User: The target is a DUF4224 domain-containing protein from Comamonas, possibly just one domain of it: MSTFLTPDEIKELTGIARGKAGKTREMLQAATLRTMKIPFFLNAVGRPIVTRHSIEGQAIQEDSTETWEPAFSHG

The starting design is a nanobody: QVQLQESGGGLVMTGGSLRLSCAVSGRTDSLNTMAWFRQAPGKEREFVSGMWWGISSTYSADSVKDRFTISRDKTKNTVYLQMNSLKPEDTAVYYCAAIDKARLTTRLRRRYMDYWGQGTQVTVSS

Co-folded model of the target and the binder:
Amino acid sequence: MSTFLTPDEIKELTGIARGKAGKTREMLQAATLRTMKIPFFLNAVGRPIVTRHSIEGQAIQEDSTETWEPAFSHG
Amino acid sequence: QVQLQESGGGLVMTGGSLRLSCAVSGRTDSLNTMAWFRQAPGKEREFVSGMWWGISSTYSADSVKDRFTISRDKTKNTVYLQMNSLKPEDTAVYYCAAIDKARLTTRLRRRYMDYWGQGTQVTVSS
């Protein structure tokens, strides 16, 4: 089993198969991953890289509700 | 919408095995994840094992991960829970549950489950 989700798995996970309205597929997939609160990296060509650990490691954790800290904003 | 129906529960001796099935019908292409939960008398419903519909990862609670295996038959829209080396502590009603893709989460939390089966009783005798 590979450490990283395949491109097909990222498509299935995000539901984003193609670019739209001036945004690339990769930009849309990244935006969806952020909404789903899944950790990821972008490689040199802007493709999202997601580990299986990012999915499995947070499986029973709460989705974060933003917690305000005096010095920072969660965004 | 989506219906979930568990089967395969019953009475089994300590050390025995059972395989639960969860048949999924309706708009099955709208699901994100599938999971098994269980509830023993007087206790809260707790997570047992889960999987994500479009990826090959699974996750199981520490108390069962060496003994229980979740799996799926893509051609039958059926999810299984293979339970081995059963203990009296495994006695509970077992529920399958699923999350709709619209929720946009991969977390296997009880409160995030959009669909629930009716449950199947598993009783492990000494």

How does it sit?

Model: Mainly through CDR2 and CDR3, with residues numbered sequentially along each chain. In CDR2, Trp52 lies against the target's helical Ile55, Glu56 and Ala59. CDR3 follows the adjoining target loop, where binder arginines pair with Glu62 and Asp63. All structures and binding outcomes here are computed predictions, not measurements.

User: What happens with W52F and R109N together?

Model: Trp52 covers that helical patch, while Arg109 runs along the target's Ile60, Gln61 and Glu62, hydrogen-bonding to the Ile60 backbone and forming a salt bridge with Glu62. The design is a much poorer predicted binder, with no reliable placement. Both side chains shrink, so lost surface is plausible, but neither replacement can be singled out.

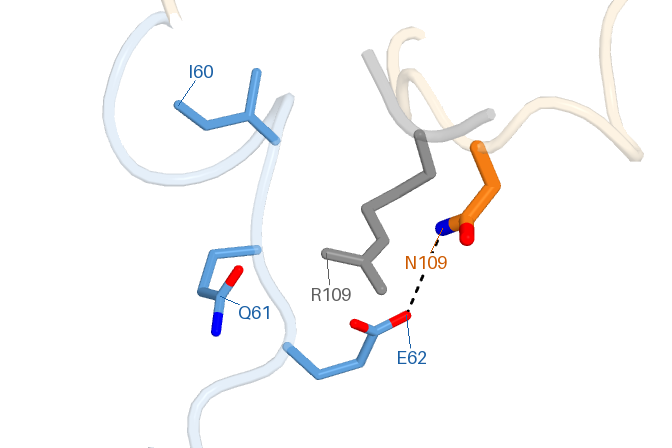
R109N beside target Ile60, Gln61 and Glu62, with the old side chain gray, the new one orange and target residues blue. Dashes in these pictures mark polar contacts in a single prediction; only those that persist from model to model count as bonds in the text.

User: And R107N with Y112I?

Model: Arg107 touches the target's Gln58, hydrogen-bonds to the Glu62 backbone and pairs with Asp63; Tyr112 only grazes Glu62 and Asp63. This gives a far poorer predicted binder whose position is uncertain. Short, neutral asparagine cannot keep the salt bridge, though either replacement could contribute.

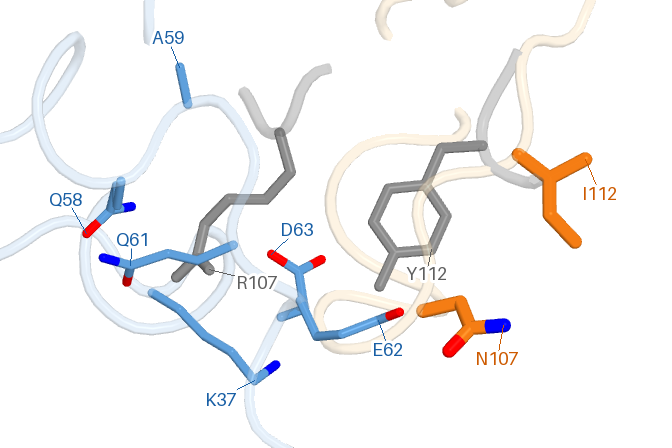
R107N and Y112I, overlaid on the earlier pose, near target Gln58, Glu62 and Asp63.

User: What about R109G alone?

Model: This removes the side chain lying along target residues Ile60 to Glu62. The result is a much poorer predicted binder, without a dependable pose. Glycine offers neither surface nor charge and loosens the backbone, and any of these might matter.

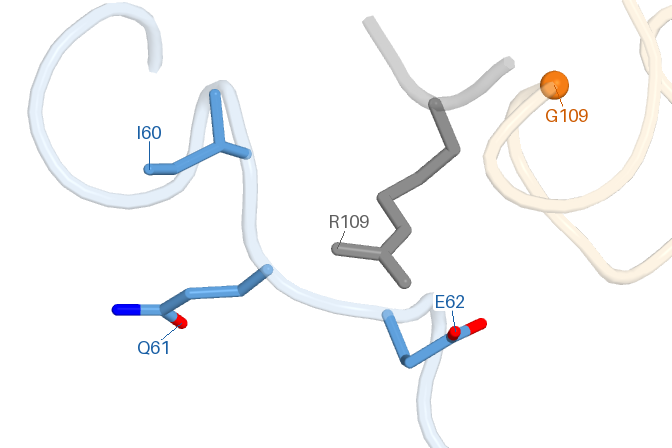
R109G, overlaid on the earlier pose, beside target Ile60, Gln61 and Glu62.

User: How does T106M fare?

Model: Thr106 sits loosely among the target's Leu13, Met36, Ile38, Ile55, Gln58 and Ala59. With methionine, the design is a poorer predicted binder and cannot be placed with confidence. The surroundings are largely hydrophobic, so the long side chain may simply be the wrong shape.

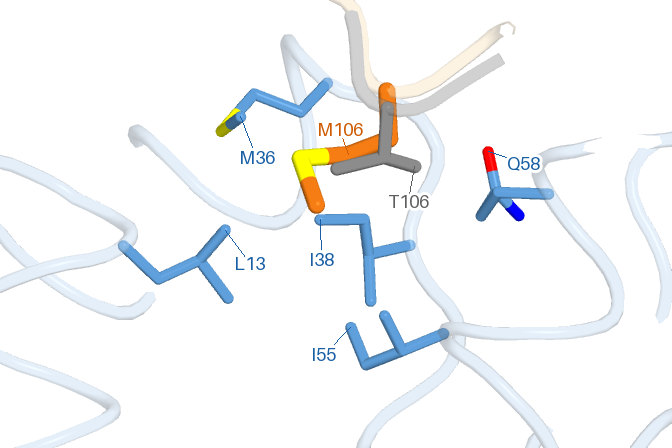
T106M among target Leu13, Met36, Ile38, Ile55 and Gln58.

User: What does R107G do?

Model: It takes away the arginine that reaches the target's Gln58, Glu62 and Asp63. A poorer predicted binder results, with no trustworthy pose. As the only replacement, it suggests that Arg107 helps hold CDR3 against the acidic loop.

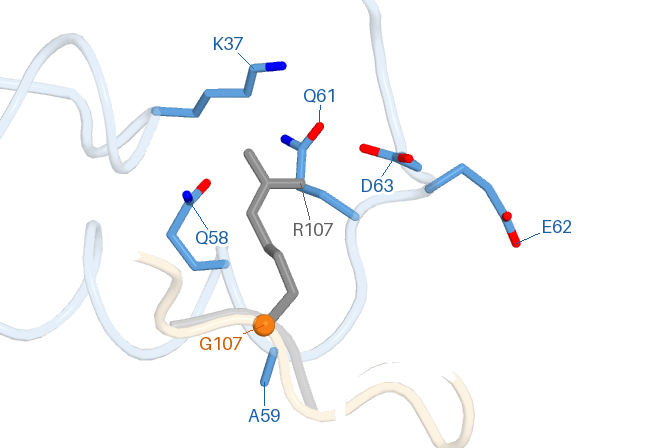
R107G near target Gln58, Glu62 and Asp63.

User: And I55M with R111L?

Model: The binder's Ile55 rests against the target's Leu5, Glu9 and Ile55, and Arg111 forms a salt bridge with target Glu62. The pair makes a far poorer predicted binder, and the docking is unresolved. Leucine cannot pair with a carboxylate and methionine is more flexible than isoleucine, but their effects are inseparable here.

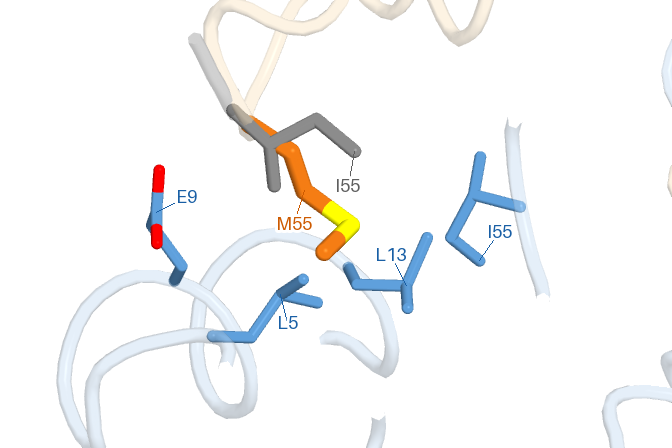
I55M, overlaid on the earlier pose, near target Leu5, Glu9, Leu13 and Ile55.

User: What comes of W53L and S57L?

Model: Trp53 has no consistent target contact, and Ser57 touches and hydrogen-bonds to the target's Glu56. This is a better predicted binder, and it becomes the best design so far. Leu53 still makes no consistent contact, while Leu57 spreads across the target's Arg52, Ile55 and Glu56. Trp52 loses its contact with target Glu56, and Tyr59 with Ile60. Burying the carbon-rich parts of the helix side chains may outweigh one hydrogen bond, although Leu53 could act indirectly.

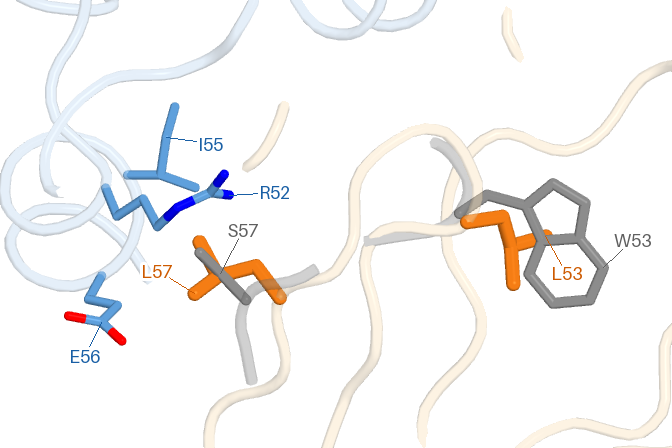
S57L and W53L, with target Arg52, Ile55 and Glu56.

User: From there, what about L57V and T105K?

Model: Leu57 covers those three helix residues, and Thr105 just brushes the target's Met36. Against the best design so far, this is a much poorer predicted binder with no settled pose. Valine may fall short of the helix, or lysine may sit badly near the methionine.

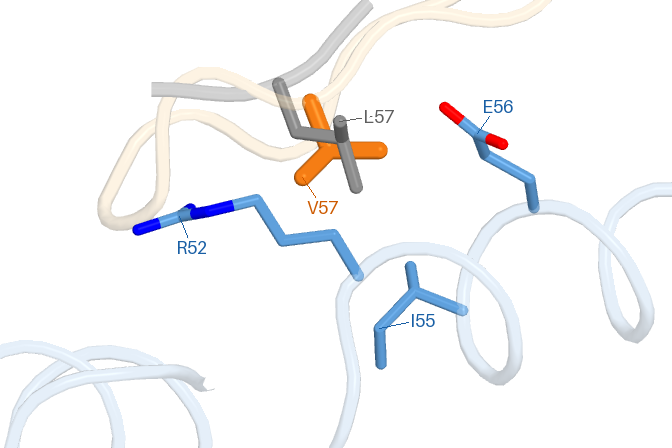
L57V beside target Arg52, Ile55 and Glu56.

User: What does R107G do in this background?

Model: Here Arg107 makes only glancing contacts, including with the target's Lys37, Gln58 and Asp63. The design is a poorer predicted binder. Gly107 merely skims Gln58, and although Tyr59 regains target Ile60, Leu108 loses its backbone hydrogen bond to target Ala59. Glycine's flexibility may unsettle the neighboring backbone.

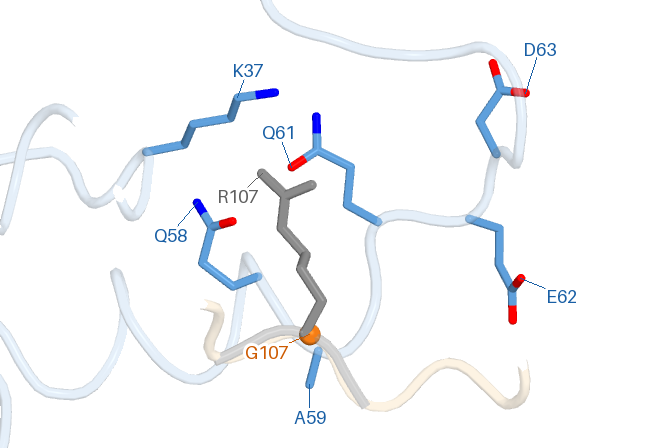
R107G near target Lys37, Gln58, Ala59 and Asp63.

User: And T106V?

Model: Thr106 is in light contact with the target's Leu13, Met36, Ile38, Gln58 and Ala59. Valine yields a better predicted binder and is carried forward. It nestles against target Ile38, Ile55 and Gln58, and Tyr59 recovers its contact with Ile60. Exchanging a hydroxyl for a methyl preserves the branched shape while probably suiting this greasy hollow better.

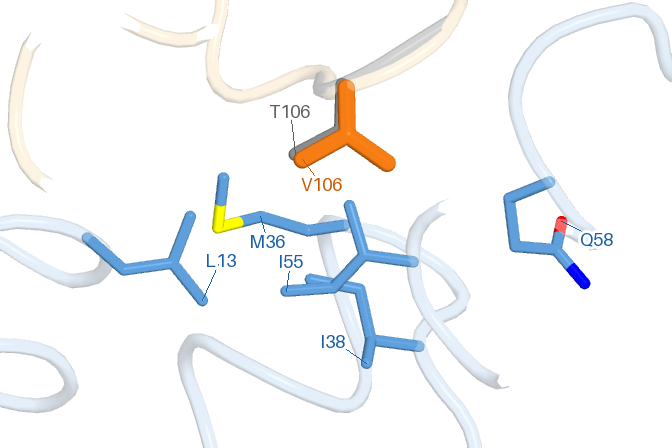
T106V among target Leu13, Met36, Ile38, Ile55 and Gln58.

User: How do T105N and L108Y fare?

Model: Thr105 grazes the target's Met36, while Leu108 lies against target Ala59 and shares a backbone hydrogen bond with it. Together they give a far poorer predicted binder that finds no convincing placement. Tyrosine might crowd that close approach, but asparagine could also disturb the loop.

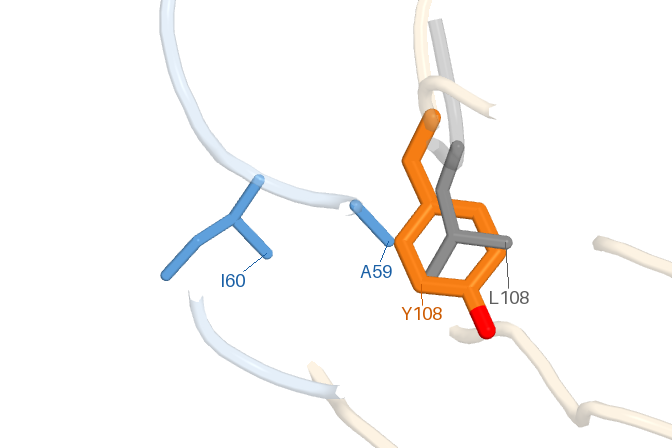
L108Y beside target Ala59 and Ile60.

User: What about G54A and R109L?

Model: Gly54 hardly reaches the target's Glu9 and Glu12. Arg109 touches target Ile60 and Glu62, with its backbone-directed hydrogen bond and its salt bridge. The design is a better predicted binder, so both replacements stay. Ala54 meets target Glu12 and Leu13, and Leu109 keeps contact with Ile60 and Glu62 without the polar bonds. Trp52 also regains target Glu56, and Arg107 closes on Gln58. Position 109 seems to need surface more than charge, though the gain could come from either replacement.

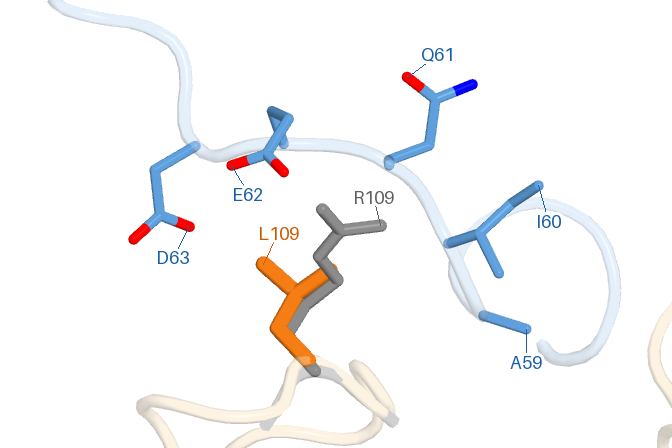
R109L along target Ile60, Gln61 and Glu62.

User: What happens with R107H?

Model: Arg107 now lies against the target's Lys37, Gln58 and Gln61, hydrogen-bonds to Gln58 and the Glu62 backbone, and pairs with Asp63. Histidine makes this a much poorer predicted binder. It touches Gln58 and Gln61 and bonds to the Gln58 backbone, but loses Lys37, Glu62 and Asp63. Shorter and mostly neutral, it apparently cannot span the site.

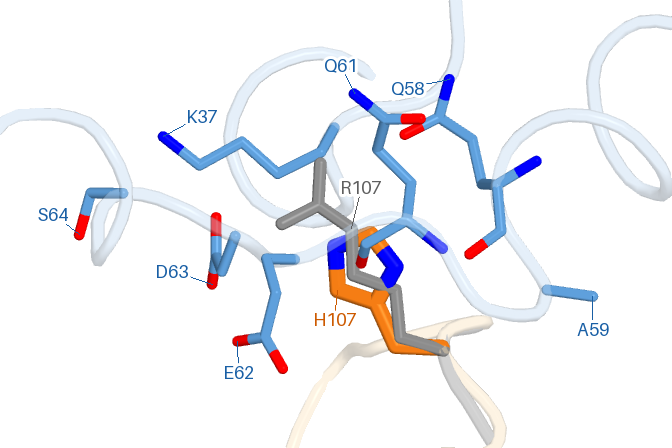
R107H near target Lys37, Gln58, Gln61, Glu62 and Asp63.

User: And R107M with L108F?

Model: Arg107 holds that same network, and Leu108 sits against the target's Ala59. The outcome is a poorer predicted binder. Met107 retains contact with target Lys37 and Gln61 but makes no polar bonds, while Phe108 preserves both the Ala59 contact and the backbone bond. Phe47 gains target Ile60, but Val106 loses target Ile55 and Tyr112 loses a hydrogen bond to Asp63. The missing polar network is a likely cause, though phenylalanine may contribute.

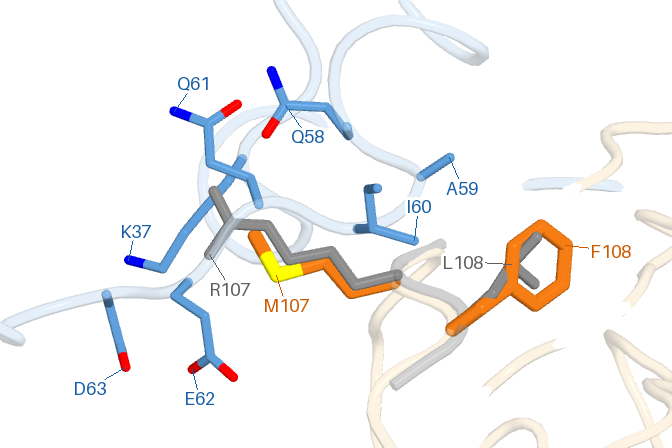
R107M and L108F near target Lys37, Ala59, Gln61 and Asp63.

User: What do I55Q and Y59M do?

Model: The binder's Ile55 contacts target Leu5 and Glu9, and its Tyr59 covers target Ala59 and Ile60. This design is a far poorer predicted binder, with no credible pose. Putting an amide beside a leucine and removing an aromatic ring could each weaken the hydrophobic fit.

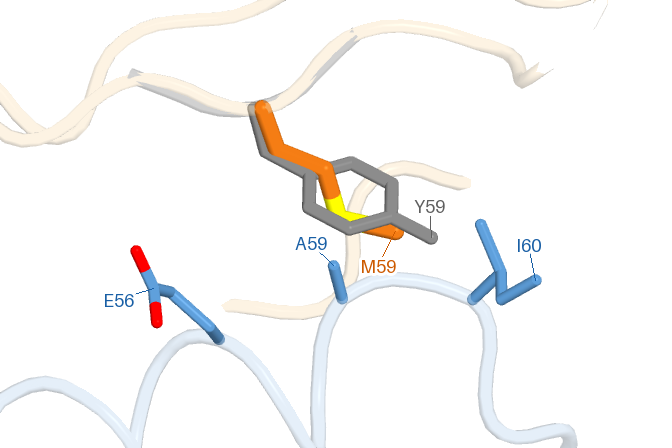
Y59M, overlaid on the earlier pose, near target Glu56, Ala59 and Ile60.

User: How about L57R and V106I?

Model: Leu57 spans the target's Arg52, Ile55 and Glu56; Val106 meets target Ile38, Ile55 and Gln58. A much poorer predicted binder comes out. Arg57 forms a salt bridge with Glu56 but presses against the like-charged Arg52, and neither it nor Ile106 keeps target Ile55. Arg107 adds a hydrogen bond to the Gln58 backbone. Repulsion and lost hydrophobic contact may outweigh the new bonds.

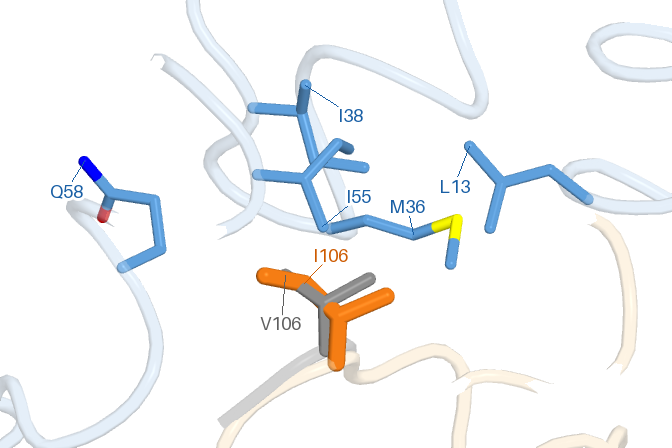
V106I among target Leu13, Met36, Ile38, Ile55 and Gln58.

User: And L57S with V106T?

Model: These restore the starting residues where Leu57 and Val106 both touch the target's Ile55. The design is a poorer predicted binder. Ser57 keeps only a hydrogen bond to target Glu56, while Thr106 touches Ile38 and Ile55 but not Gln58. Elsewhere, Phe47 gains target Ile60, the binder's Ile55 backbone bonds to target Arg52, and Arg107 trades its packing against Gln61 for a bond to that residue's backbone. Extra hydrogen bonds apparently do not repay the lost nonpolar coverage.

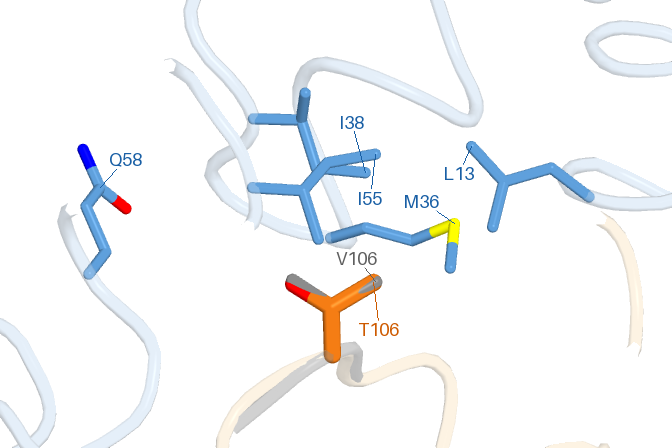
V106T among target Leu13, Met36, Ile38, Ile55 and Gln58.

User: What about R107W and Y112R?

Model: Arg107 and Tyr112 both engage the target's Asp63, by a salt bridge and a hydrogen bond respectively. Replacing them gives a far poorer predicted binder of uncertain placement. Rigid tryptophan cannot reproduce arginine's bonds, and a positive charge at 112 does not appear to compensate; it may even do harm.

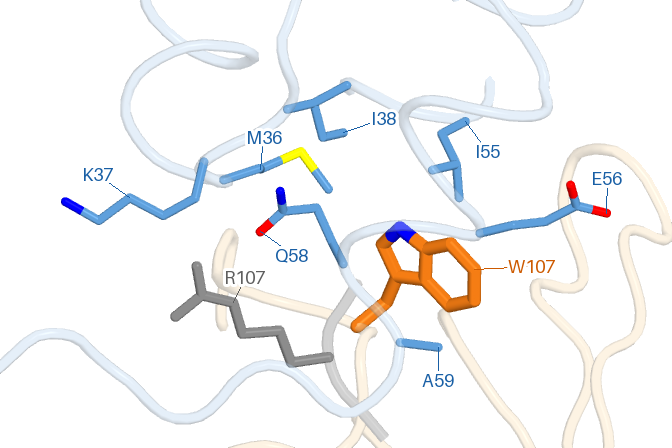
R107W, overlaid on the earlier pose, near target Met36, Lys37, Ile38 and Gln58.

User: And V106L with L108P?

Model: Val106 sits against the target's Ile38, Ile55 and Gln58, and Leu108 makes the backbone bond to target Ala59. The design is a much poorer predicted binder. Leu106 additionally reaches target Leu13 and Met36, and Trp52 and Leu104 gain contacts too. Pro108 still touches Ala59 but, having no backbone NH, loses the bond. Leu57 also loses target Arg52, Leu109 loses Ile60, and Arg107 loses its Gln58 hydrogen bond. Proline may distort the loop, or the larger leucine may shift it.

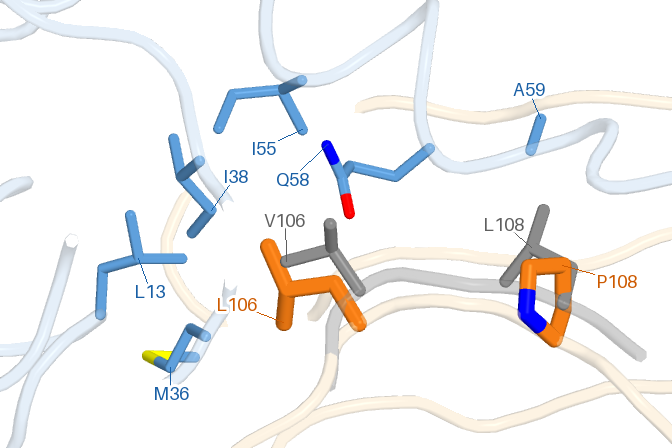
V106L and L108P near target Leu13, Met36, Ile38, Ile55 and Ala59.

User: Which design is best overall?

Model: The one carrying W53L, G54A, S57L, T106V and R109L. It is a far better predicted binder than the start, with a confidently modelled interface: QVQLQESGGGLVMTGGSLRLSCAVSGRTDSLNTMAWFRQAPGKEREFVSGMWLAISLTYSADSVKDRFTISRDKTKNTVYLQMNSLKPEDTAVYYCAAIDKARLTVRLLRRYMDYWGQGTQVTVSS

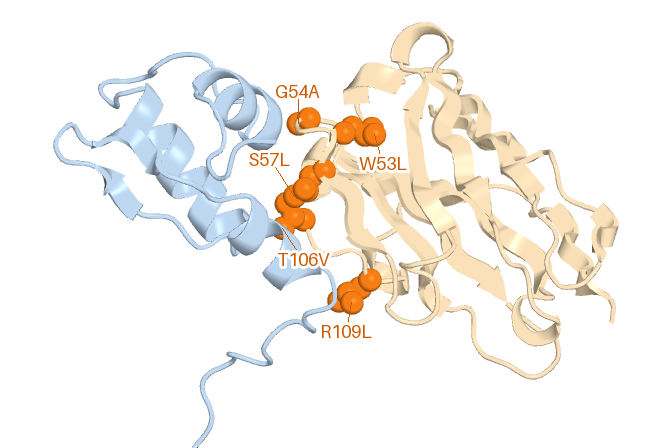
The whole final complex, with the target pale blue, the binder pale orange and side chains that differ from the start as orange spheres.

User: So what does this target want from a binder?

Model: The predictions favor nonpolar coverage of the helix around the target's Ile55, combined with polar anchoring to its acidic loop. On the binder, that means leucine at 57 and compact valine at 106, alongside Trp52, Ile55 and Tyr59, although those three are only ever replaced in pairs with other residues. Ala54 and Leu109 are favored as a combination, adding contact with target Glu12 and Leu13 while keeping Ile60 covered.

At 107 the predictions favor arginine, whose length and charge link target Gln58, Glu62 and Asp63, with Arg111 and Tyr112 engaging the same loop. They also favor keeping the backbone hydrogen bond from position 108 to target Ala59.

They disfavor glycine at 107 or 109, histidine at 107 and methionine at 106. On weaker evidence from paired replacements, they also argue against other substitutes for Arg107, anything larger than valine at 106, proline at 108, and a positive charge at 57 beside the target's Arg52.